Mutating a Minibinder Against a Thioesterase

The binder covered a patch of strands and adjoining loops on 4-hydroxybenzoyl-CoA thioesterase from Verrucomicrobiota, a surface where nonpolar side chains lie among charged ones. The binder, 83 residues long, faced it with four strands of its own. Every structure and binding outcome described here was computed, not measured.

Target sequence: MEVSDRCRISTDIRVMYFDTDAGGVVHNIVYLRFIETARTLLAMNMGMSFEEIKRTQIHPVVVRTEIDYKRPAVLGDIVVVNGWLAETTPARFWVEFEIVRPSDSTLLVKCRQSLALVQMPAGKLIRLPEGFPENFVMPAA

Starting binder sequence: SRDEFSLFVNRRGELDIFVEFTANGKQHALLIEITFRDDSFEIELLYAVDLSDKTVRRAVEEILDYIAETAAELRDFLDRRRR

Modelled complex:
């Protein structure tokens, strides 16, 4: 089944000095920042813009990350982060990411995250609205 | 009712339990995952509530105890959804 265009993202990132250790190798924690960049863009594409989150006070929060580090990126690499909405239930949704290096067609990292929605300021976990992601907010009571 | 339980199974066969409850006059919700082994099970809180409040902690412990006591029924539910 195809994932709709609003539910997928692809973004390029150049590996910089601040991403790497002294040997020019990207630290494992840094891949999560690359993934966060892609996840933020994906959320915006799906209708969870910064403005909508602020207006509604409904925040997507990561509740689990599964990440496989297959090959390292190094200083100066251009990597592509591909991300997509993989699955929803009424309780949470799953996004998947692949980080690739196009220059040699290498898969570097695979990641799967699940997210829930939290109503602020209380921090109360809420169900996904019916029709998520098209309907990011619950109908008025 | 004091507690409301909803059960959801994802494509990987993971069983999520969404629990809504009241403690200290406030509404809370938990997201719990249960994983079944051959002769055992594991319960994981996927979203943490503030457990420093003793009343909230006791409510969560009672919810987890109830889930553990009903594990056979929950396993049955999961097995039927996996077919």
């Amino acid at each position: 089944m195809e994932v709709s265009d609003r539910c997928r993202i692809s973004t390029d990132i150049r590996v910089m000095y601040f991403d790497t250790d002294a040997g020019g190798v990207v630290h494992n924690i840094v891949y999560l920042r690359f993934i966060e960049t892609a996840r933020t863009l994906l959320a915006m594409n799906m209708g969870m813009s910064f403005e909508e989150i602020k207006r509604t006070q409904i925040h997507p929060v990561v509740v689990r990350t599964e990440i496989d580090y297959k090959r390292p990126a190094v200083l100066g690499d251009i990597v592509v982060v591909n991300g997509w909405l993989a699955e929803t239930t009424p309780a949470r949704f799953w996004v998947e990411f692949e980080i690739v290096r196009p220059s040699d067609s290498t898969l570097l990292v695979k990641c799967r995250q699940s997210l829930a929605l939290v109503q602020m300021p209380a921090g109360k976990l809420i169900r996904l609205p019916e029709g998520f992601p098209e309907n990011f907010v619950m109908p008025a009571a | 009712s004091r507690d409301e339980f909803s059960l959801f199974v994802n494509r990987r066969g993971e069983l999520d339990i969404f629990v809504e409850f009241t403690a200290n006059g406030k509404q809370h919700a938990l997201l719990i995952e249960i994983t079944f082994r051959d002769d055992s099970f594991e319960i994981e809180l996927l979203y943490a509530v503030d457990l420093s409040d003793k009343t909230v902690r006791r409510a969560v412990e009672e919810i987890l105890d109830y889930i553990a006591e009903t594990a056979a029924e929950l396993r049955d539910f999961l097995d039927r959804r996996r077919r």

Each trial mutated the parent sequence, meaning the best design so far, and was compared with it.

The first trial, E4→T/F8→Y/E33→D, gave a poorer predicted binder. In strand 1, T4 only grazed target R127, while Y8 hydrogen-bonded to it and packed on target T89 and P90 instead of P90 and A91. In strand 3, the shorter D33 kept the salt bridge to target R64 but lost that to R92. Binder E14 gained one to target R112, but the combination was not retained.

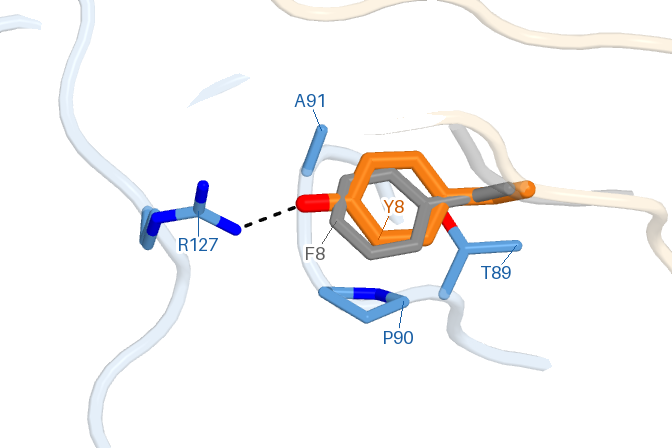
F8→Y near target T89, P90, A91 and R127, with the old side chain gray, the new one orange and target residues blue. Each close-up shows one of several predicted models, with close polar atoms joined by dashes; only those that persist from model to model count as bonds in the text.

With V9→M/N10→L/R11→I, computed binding went down sharply, and no reliable complex was predicted. Binder V9 had brushed target T89, N10 had rested on target W94, and the loop residue R11 had hydrogen-bonded to the backbone of target A86 and, through its own backbone, to E87. Removing polar side chains here may have been costly, though no single mutation could be blamed.

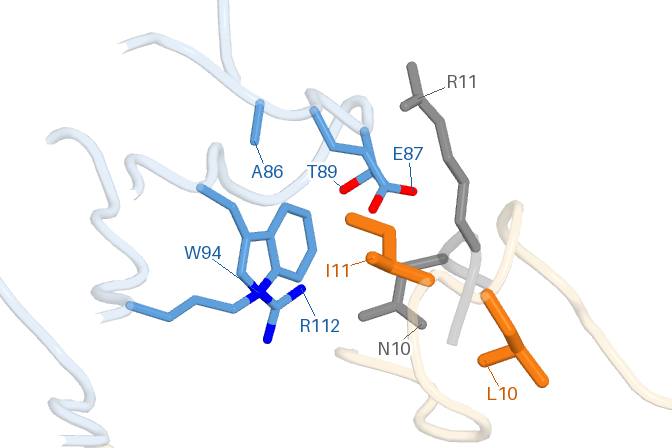
R11→I and N10→L, overlaid on the parent's pose, near target A86, E87, T89, W94 and R112.

A29→L, in strand 3, was computed to be unfavorable. Alanine had packed against target L125; leucine also reached I126, and binder Q27 gained a backbone hydrogen bond to target K124. More contact did not help, perhaps because the site suited a small residue.

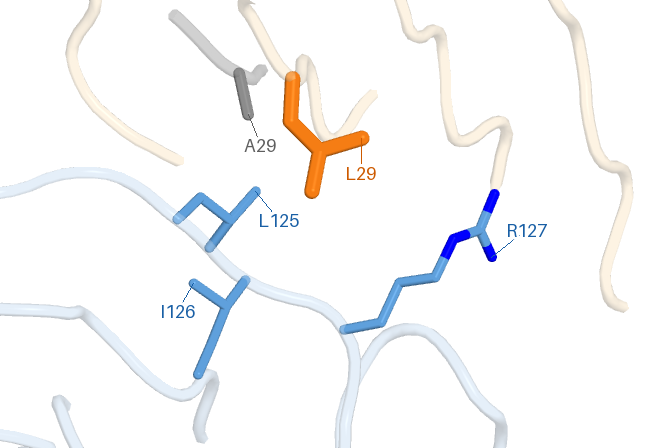
A29→L beside target L125, I126 and R127.

The strand 4 mutation L46→Q produced a much poorer predicted binder, with no dependable placement on the target. Leucine had lain against target V63, and a polar amide was probably a bad substitute in that hydrophobic contact.

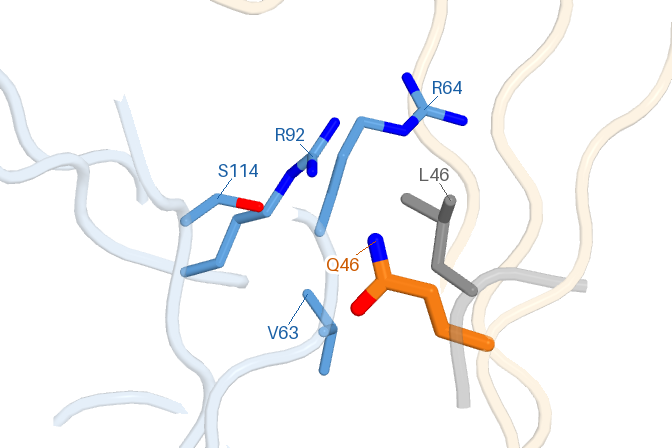
L46→Q, overlaid on the parent's pose, near target V63, R64, R92 and S114.

F18→Y, in strand 2, sent computed binding far down and left the pose uncertain. Phenylalanine had nestled among target A91, L125, I126 and R127. Tyrosine adds only a hydroxyl, which this largely nonpolar site may not have accommodated without rearrangement.

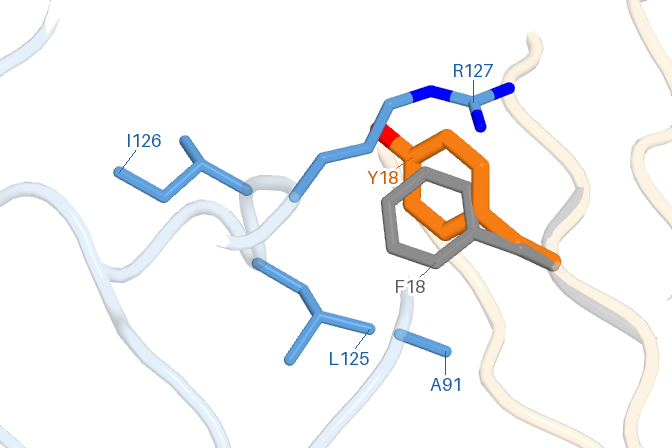
F18→Y, overlaid on the parent's pose, among target A91, L125, I126 and R127.

D16→N/Q27→M/L30→V was computed to be strongly unfavorable, yielding no credible complex. Binder D16, in strand 2, had formed a salt bridge with target R92; in strand 3, Q27 had packed on target K124 and L30 had skimmed L125. Neutralizing the aspartate was a plausible cause, but it was not tested alone.

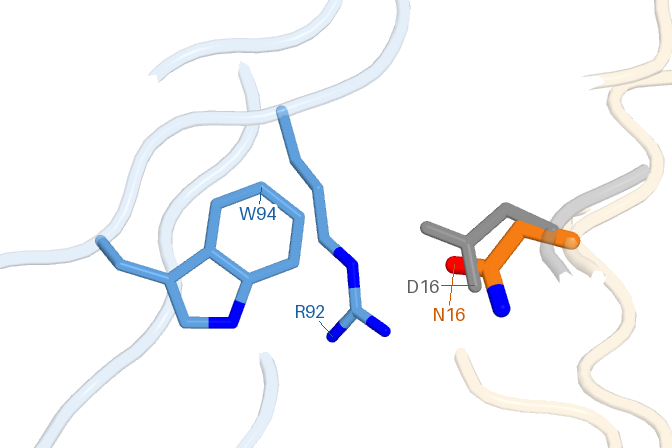
D16→N, overlaid on the parent's pose, near target R92 and W94.

R82→L, in the binder's helix, gave a better predicted binder. Neither arginine nor leucine touched the target consistently, so the contacts did not explain the gain. This variant became the parent sequence.

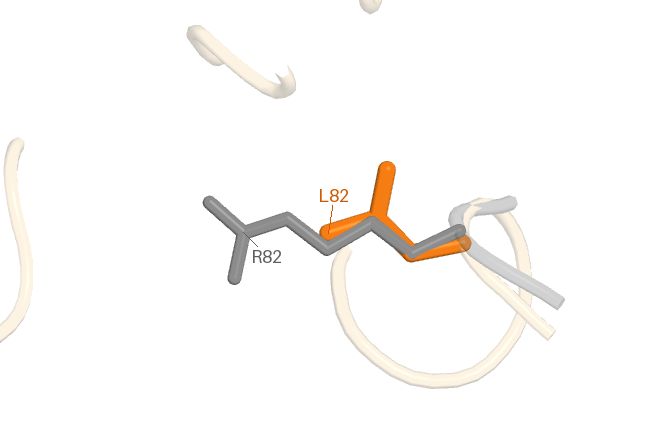
R82→L, with no target residue close enough to be drawn.

Computed binding fell steeply with R11→E, and the model found no convincing pose. The loop arginine had packed on target E87 and hydrogen-bonded to it and to A86. Glutamate put a negative charge beside E87, which may have been a liability in this parent sequence.

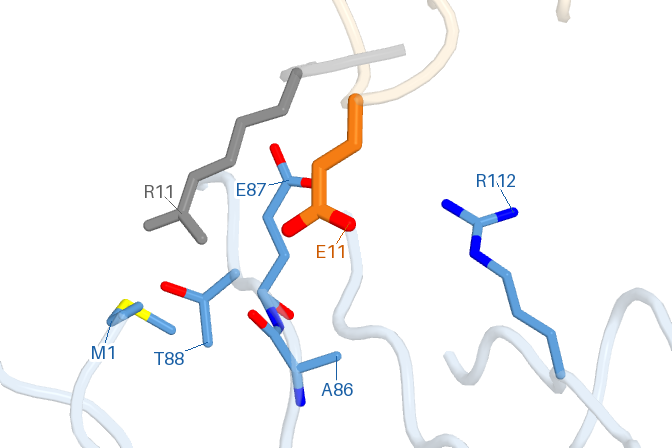
R11→E, overlaid on the parent's pose, near target M1, A86, E87, T88 and R112.

R12→S/F18→Y/E44→Y was a poorer predicted binder. The loop serine lost arginine's salt bridge to target E66, and Y44 lost the strand 4 salt bridge to target R64. This time Y18 found a place, hydrogen-bonding to the backbone of target L125 and packing on L125 and R127, but without phenylalanine's contacts to A91 and I126. Binder Y47 and V49 gained packing on target G123, yet the parent sequence stood.

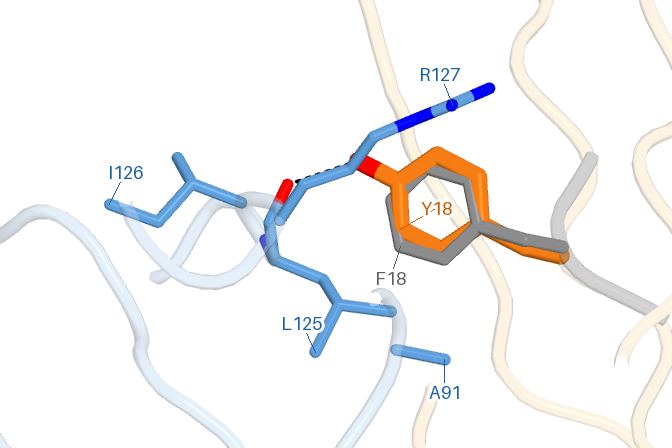
F18→Y among target A91, L125, I126 and R127.

For R11→E/K26→R/F41→H, computed binding went up. Binder E11 lost the hydrogen bond to target A86 but kept the packing and backbone hydrogen bond with E87, despite their like charges. R26, in strand 3, barely reached target A122, and position 41, in strand 4, still made no lasting contact. Binder V49 packed on target G123, and E20 regained a salt bridge to target R127 seen in the starting design. Since R11→E alone had been very unfavorable, its effect evidently depended on its companions, in a way the contacts did not clarify. All three mutations were carried forward.

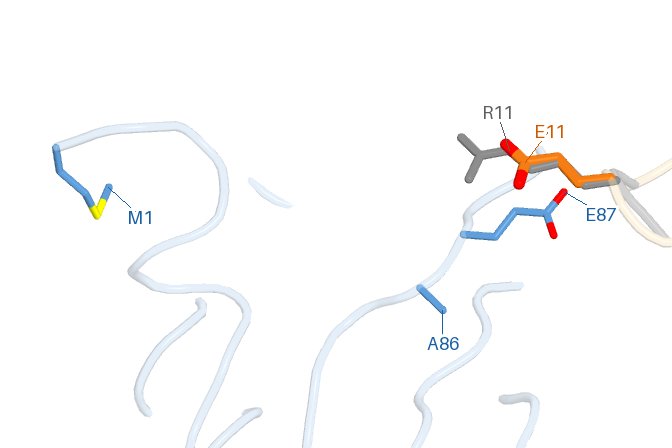
R11→E near target M1, A86 and E87.

F8→Y/Q27→D/V49→A was computed to be favorable. Y8 hydrogen-bonded to target R127 while preserving the packing on P90 and A91. D27 replaced glutamine's packing on target K124 with a salt bridge, and the loop residue A49 still lay against target G123. Binder L46 also recovered its contact with target V63. The new polar interactions suited these basic residues, although credit could not be divided, and F8→Y had earlier appeared in a poorer variant. This became the parent sequence.

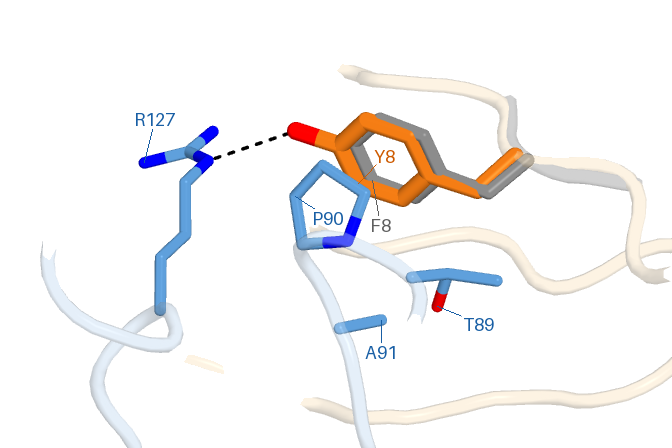
F8→Y beside target T89, P90, A91 and R127.

E33→N left computed binding essentially unchanged. Glutamate had formed salt bridges with target R64 and R92, whereas asparagine only grazed R92. Those pairings were apparently dispensable, perhaps because binder E44 and D16 also served these arginines. The parent sequence was kept.

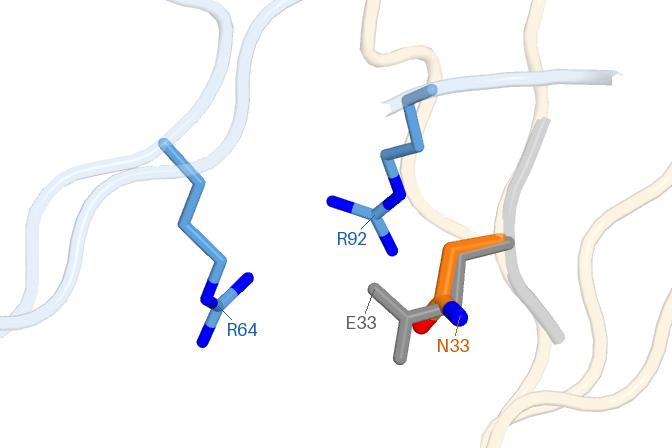
E33→N near target R64 and R92.

E33→Y/E44→A/Y47→F made a far poorer predicted binder. Y33 packed on target V63 and R92, but neither it nor A44 could form a salt bridge with R64; binder E42 took up that role, with binder R37 bringing a like charge nearby. In strand 4, Y47 had packed on target V63, V118 and L125 and hydrogen-bonded to the backbone of G123. F47, lacking the hydroxyl, scarcely touched L125. Losing this anchor may have mattered, as may removing the acids together.

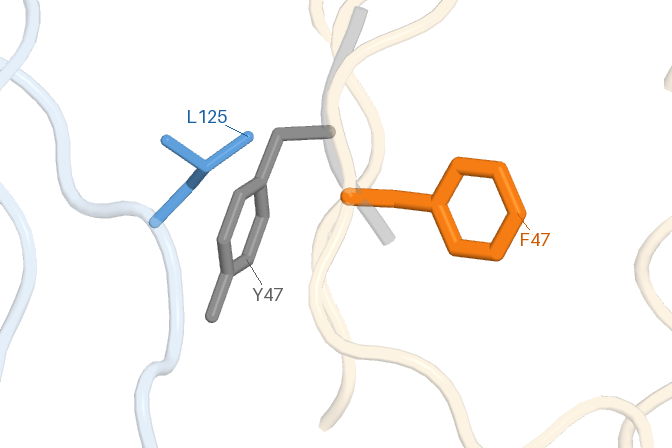
Y47→F beside target L125, with the old binder overlaid on the new pose.

Computed binding dropped greatly with E11→Q/L30→D/L46→F, and no trustworthy pose emerged. Q11 removed the like charge near target E87, but D30 introduced a charge where leucine had brushed target L125, and F46 put a bulky ring where leucine had fitted against target V63. Either of the last two could have been responsible.

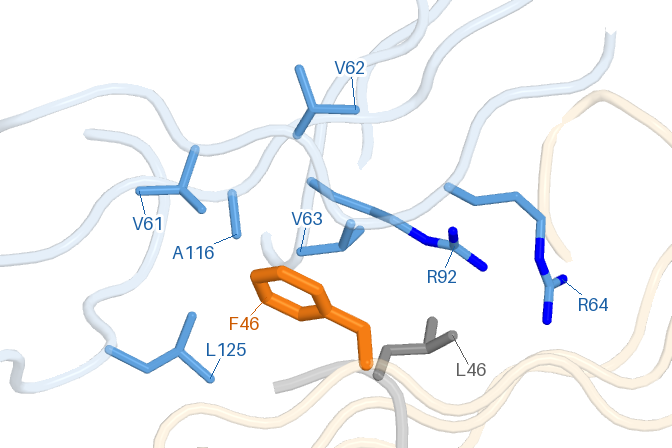
L46→F, overlaid on the parent's pose, near target V61, V62, V63, R64, R92, A116 and L125.

Y8→D/D27→K/L31→F was computed to be highly unfavorable, leaving the binder without a well-defined position. It removed the ring lying on target P90 and A91, turned the partner of target K124 into a like charge, and enlarged the strand 3 residue that had packed on target R92. All were plausible contributors.

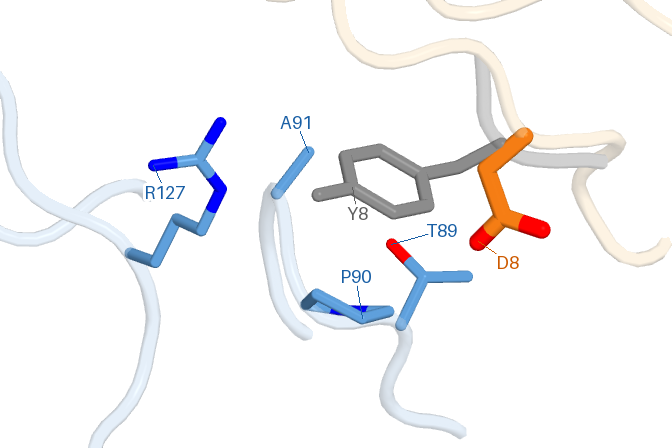
Y8→D, overlaid on the parent's pose, near target T89, P90, A91 and R127.

R12→K/E14→I/E33→V was about as good a predicted binder as the parent sequence, which was retained. K12 lost the salt bridge to target E66 but stayed against R112. I14, in strand 2, removed a like charge near E66, and V33 gave up its salt bridges to target R64 and R92. Binder N10 gained a hydrogen bond to target E87, and Y47 gained packing on G123. Gains and losses may have canceled.

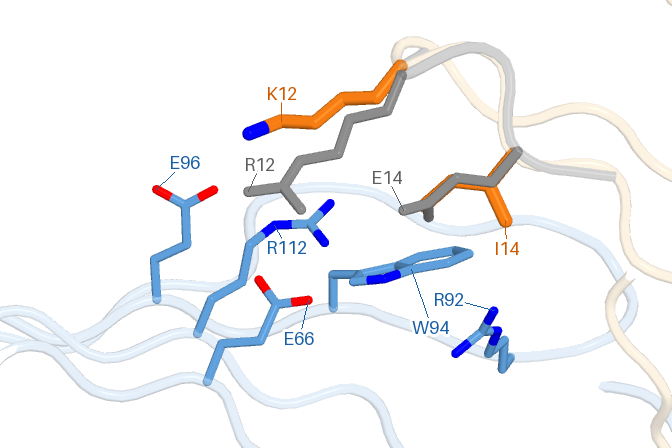
R12→K and E14→I near target E66, R92, W94, E96 and R112.

With A29→K, computed binding went down. Lysine packed on target L125 as alanine had, and binder E14 gained a hydrogen bond to target W94. The contacts showed no obvious defect, but together with the leucine result this suggested a preference for a small side chain.

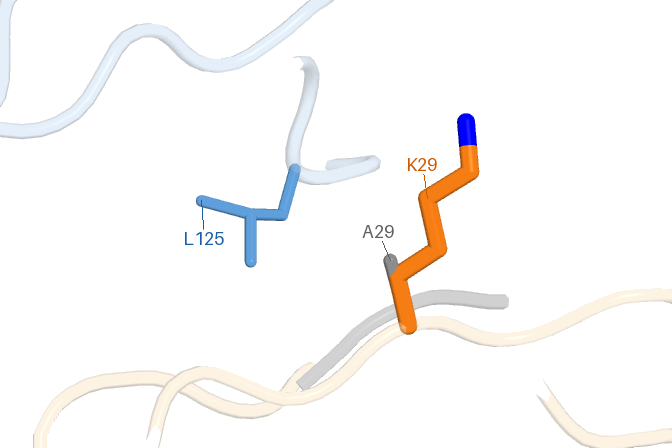
A29→K beside target L125.

Y8→M/A29→V/Y47→H gave a much poorer predicted binder, for which no secure pose was found. Methionine could not reproduce tyrosine's hydrogen bond to target R127, valine added bulk by target L125, and histidine offered a smaller, more polar ring to target V63, V118 and L125. Their separate effects were unresolved.

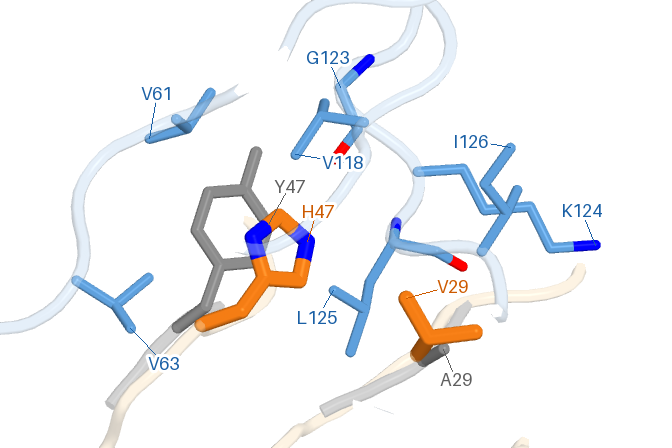
Y47→H and A29→V, overlaid on the parent's pose, near target V61, V63, V118, G123, K124, L125 and I126.

The best design overall therefore carried F8→Y/R11→E/K26→R/Q27→D/F41→H/V49→A/R82→L. It was a far better predicted binder than the starting design, with a confidently modeled interface.

Final binder sequence: SRDEFSLYVNERGELDIFVEFTANGRDHALLIEITFRDDSHEIELLYAADLSDKTVRRAVEEILDYIAETAAELRDFLDRRLR

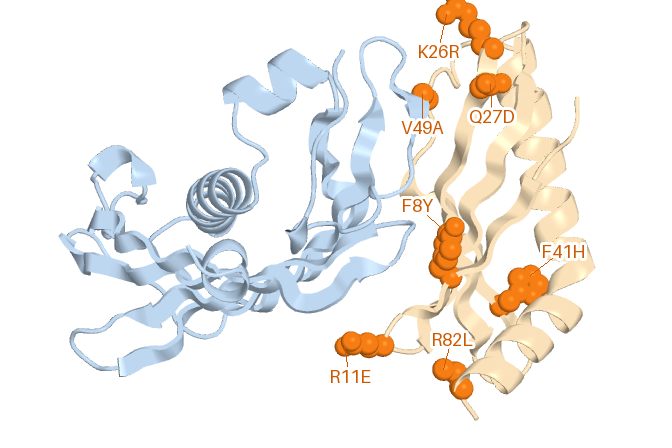
The final complex, with the target pale blue, the binder pale orange and side chains that differ from the start as orange spheres.

Against this target, the predictions favored well-fitted nonpolar contacts surrounded by acidic partners for its basic residues. Single mutations supported phenylalanine at binder position 18, among target A91, L125, I126 and R127; leucine at 46, against target V63; and alanine at 29, against target L125. Combined mutations pointed less certainly to tyrosine at 47, reaching the target G123 backbone, and an aromatic ring at 8, over target P90 and A91. The best design also paired binder D16, D27 and E44 with target R92, K124 and R64, respectively, and kept E20, never mutated, opposite target R127. Position 33 tolerated losing its charge, while position 11 depended on context. The predictions argued against adding polarity at 18 or 46, adding bulk at 29, and, more tentatively, shrinking the aromatic anchors or placing a positive charge opposite target K124.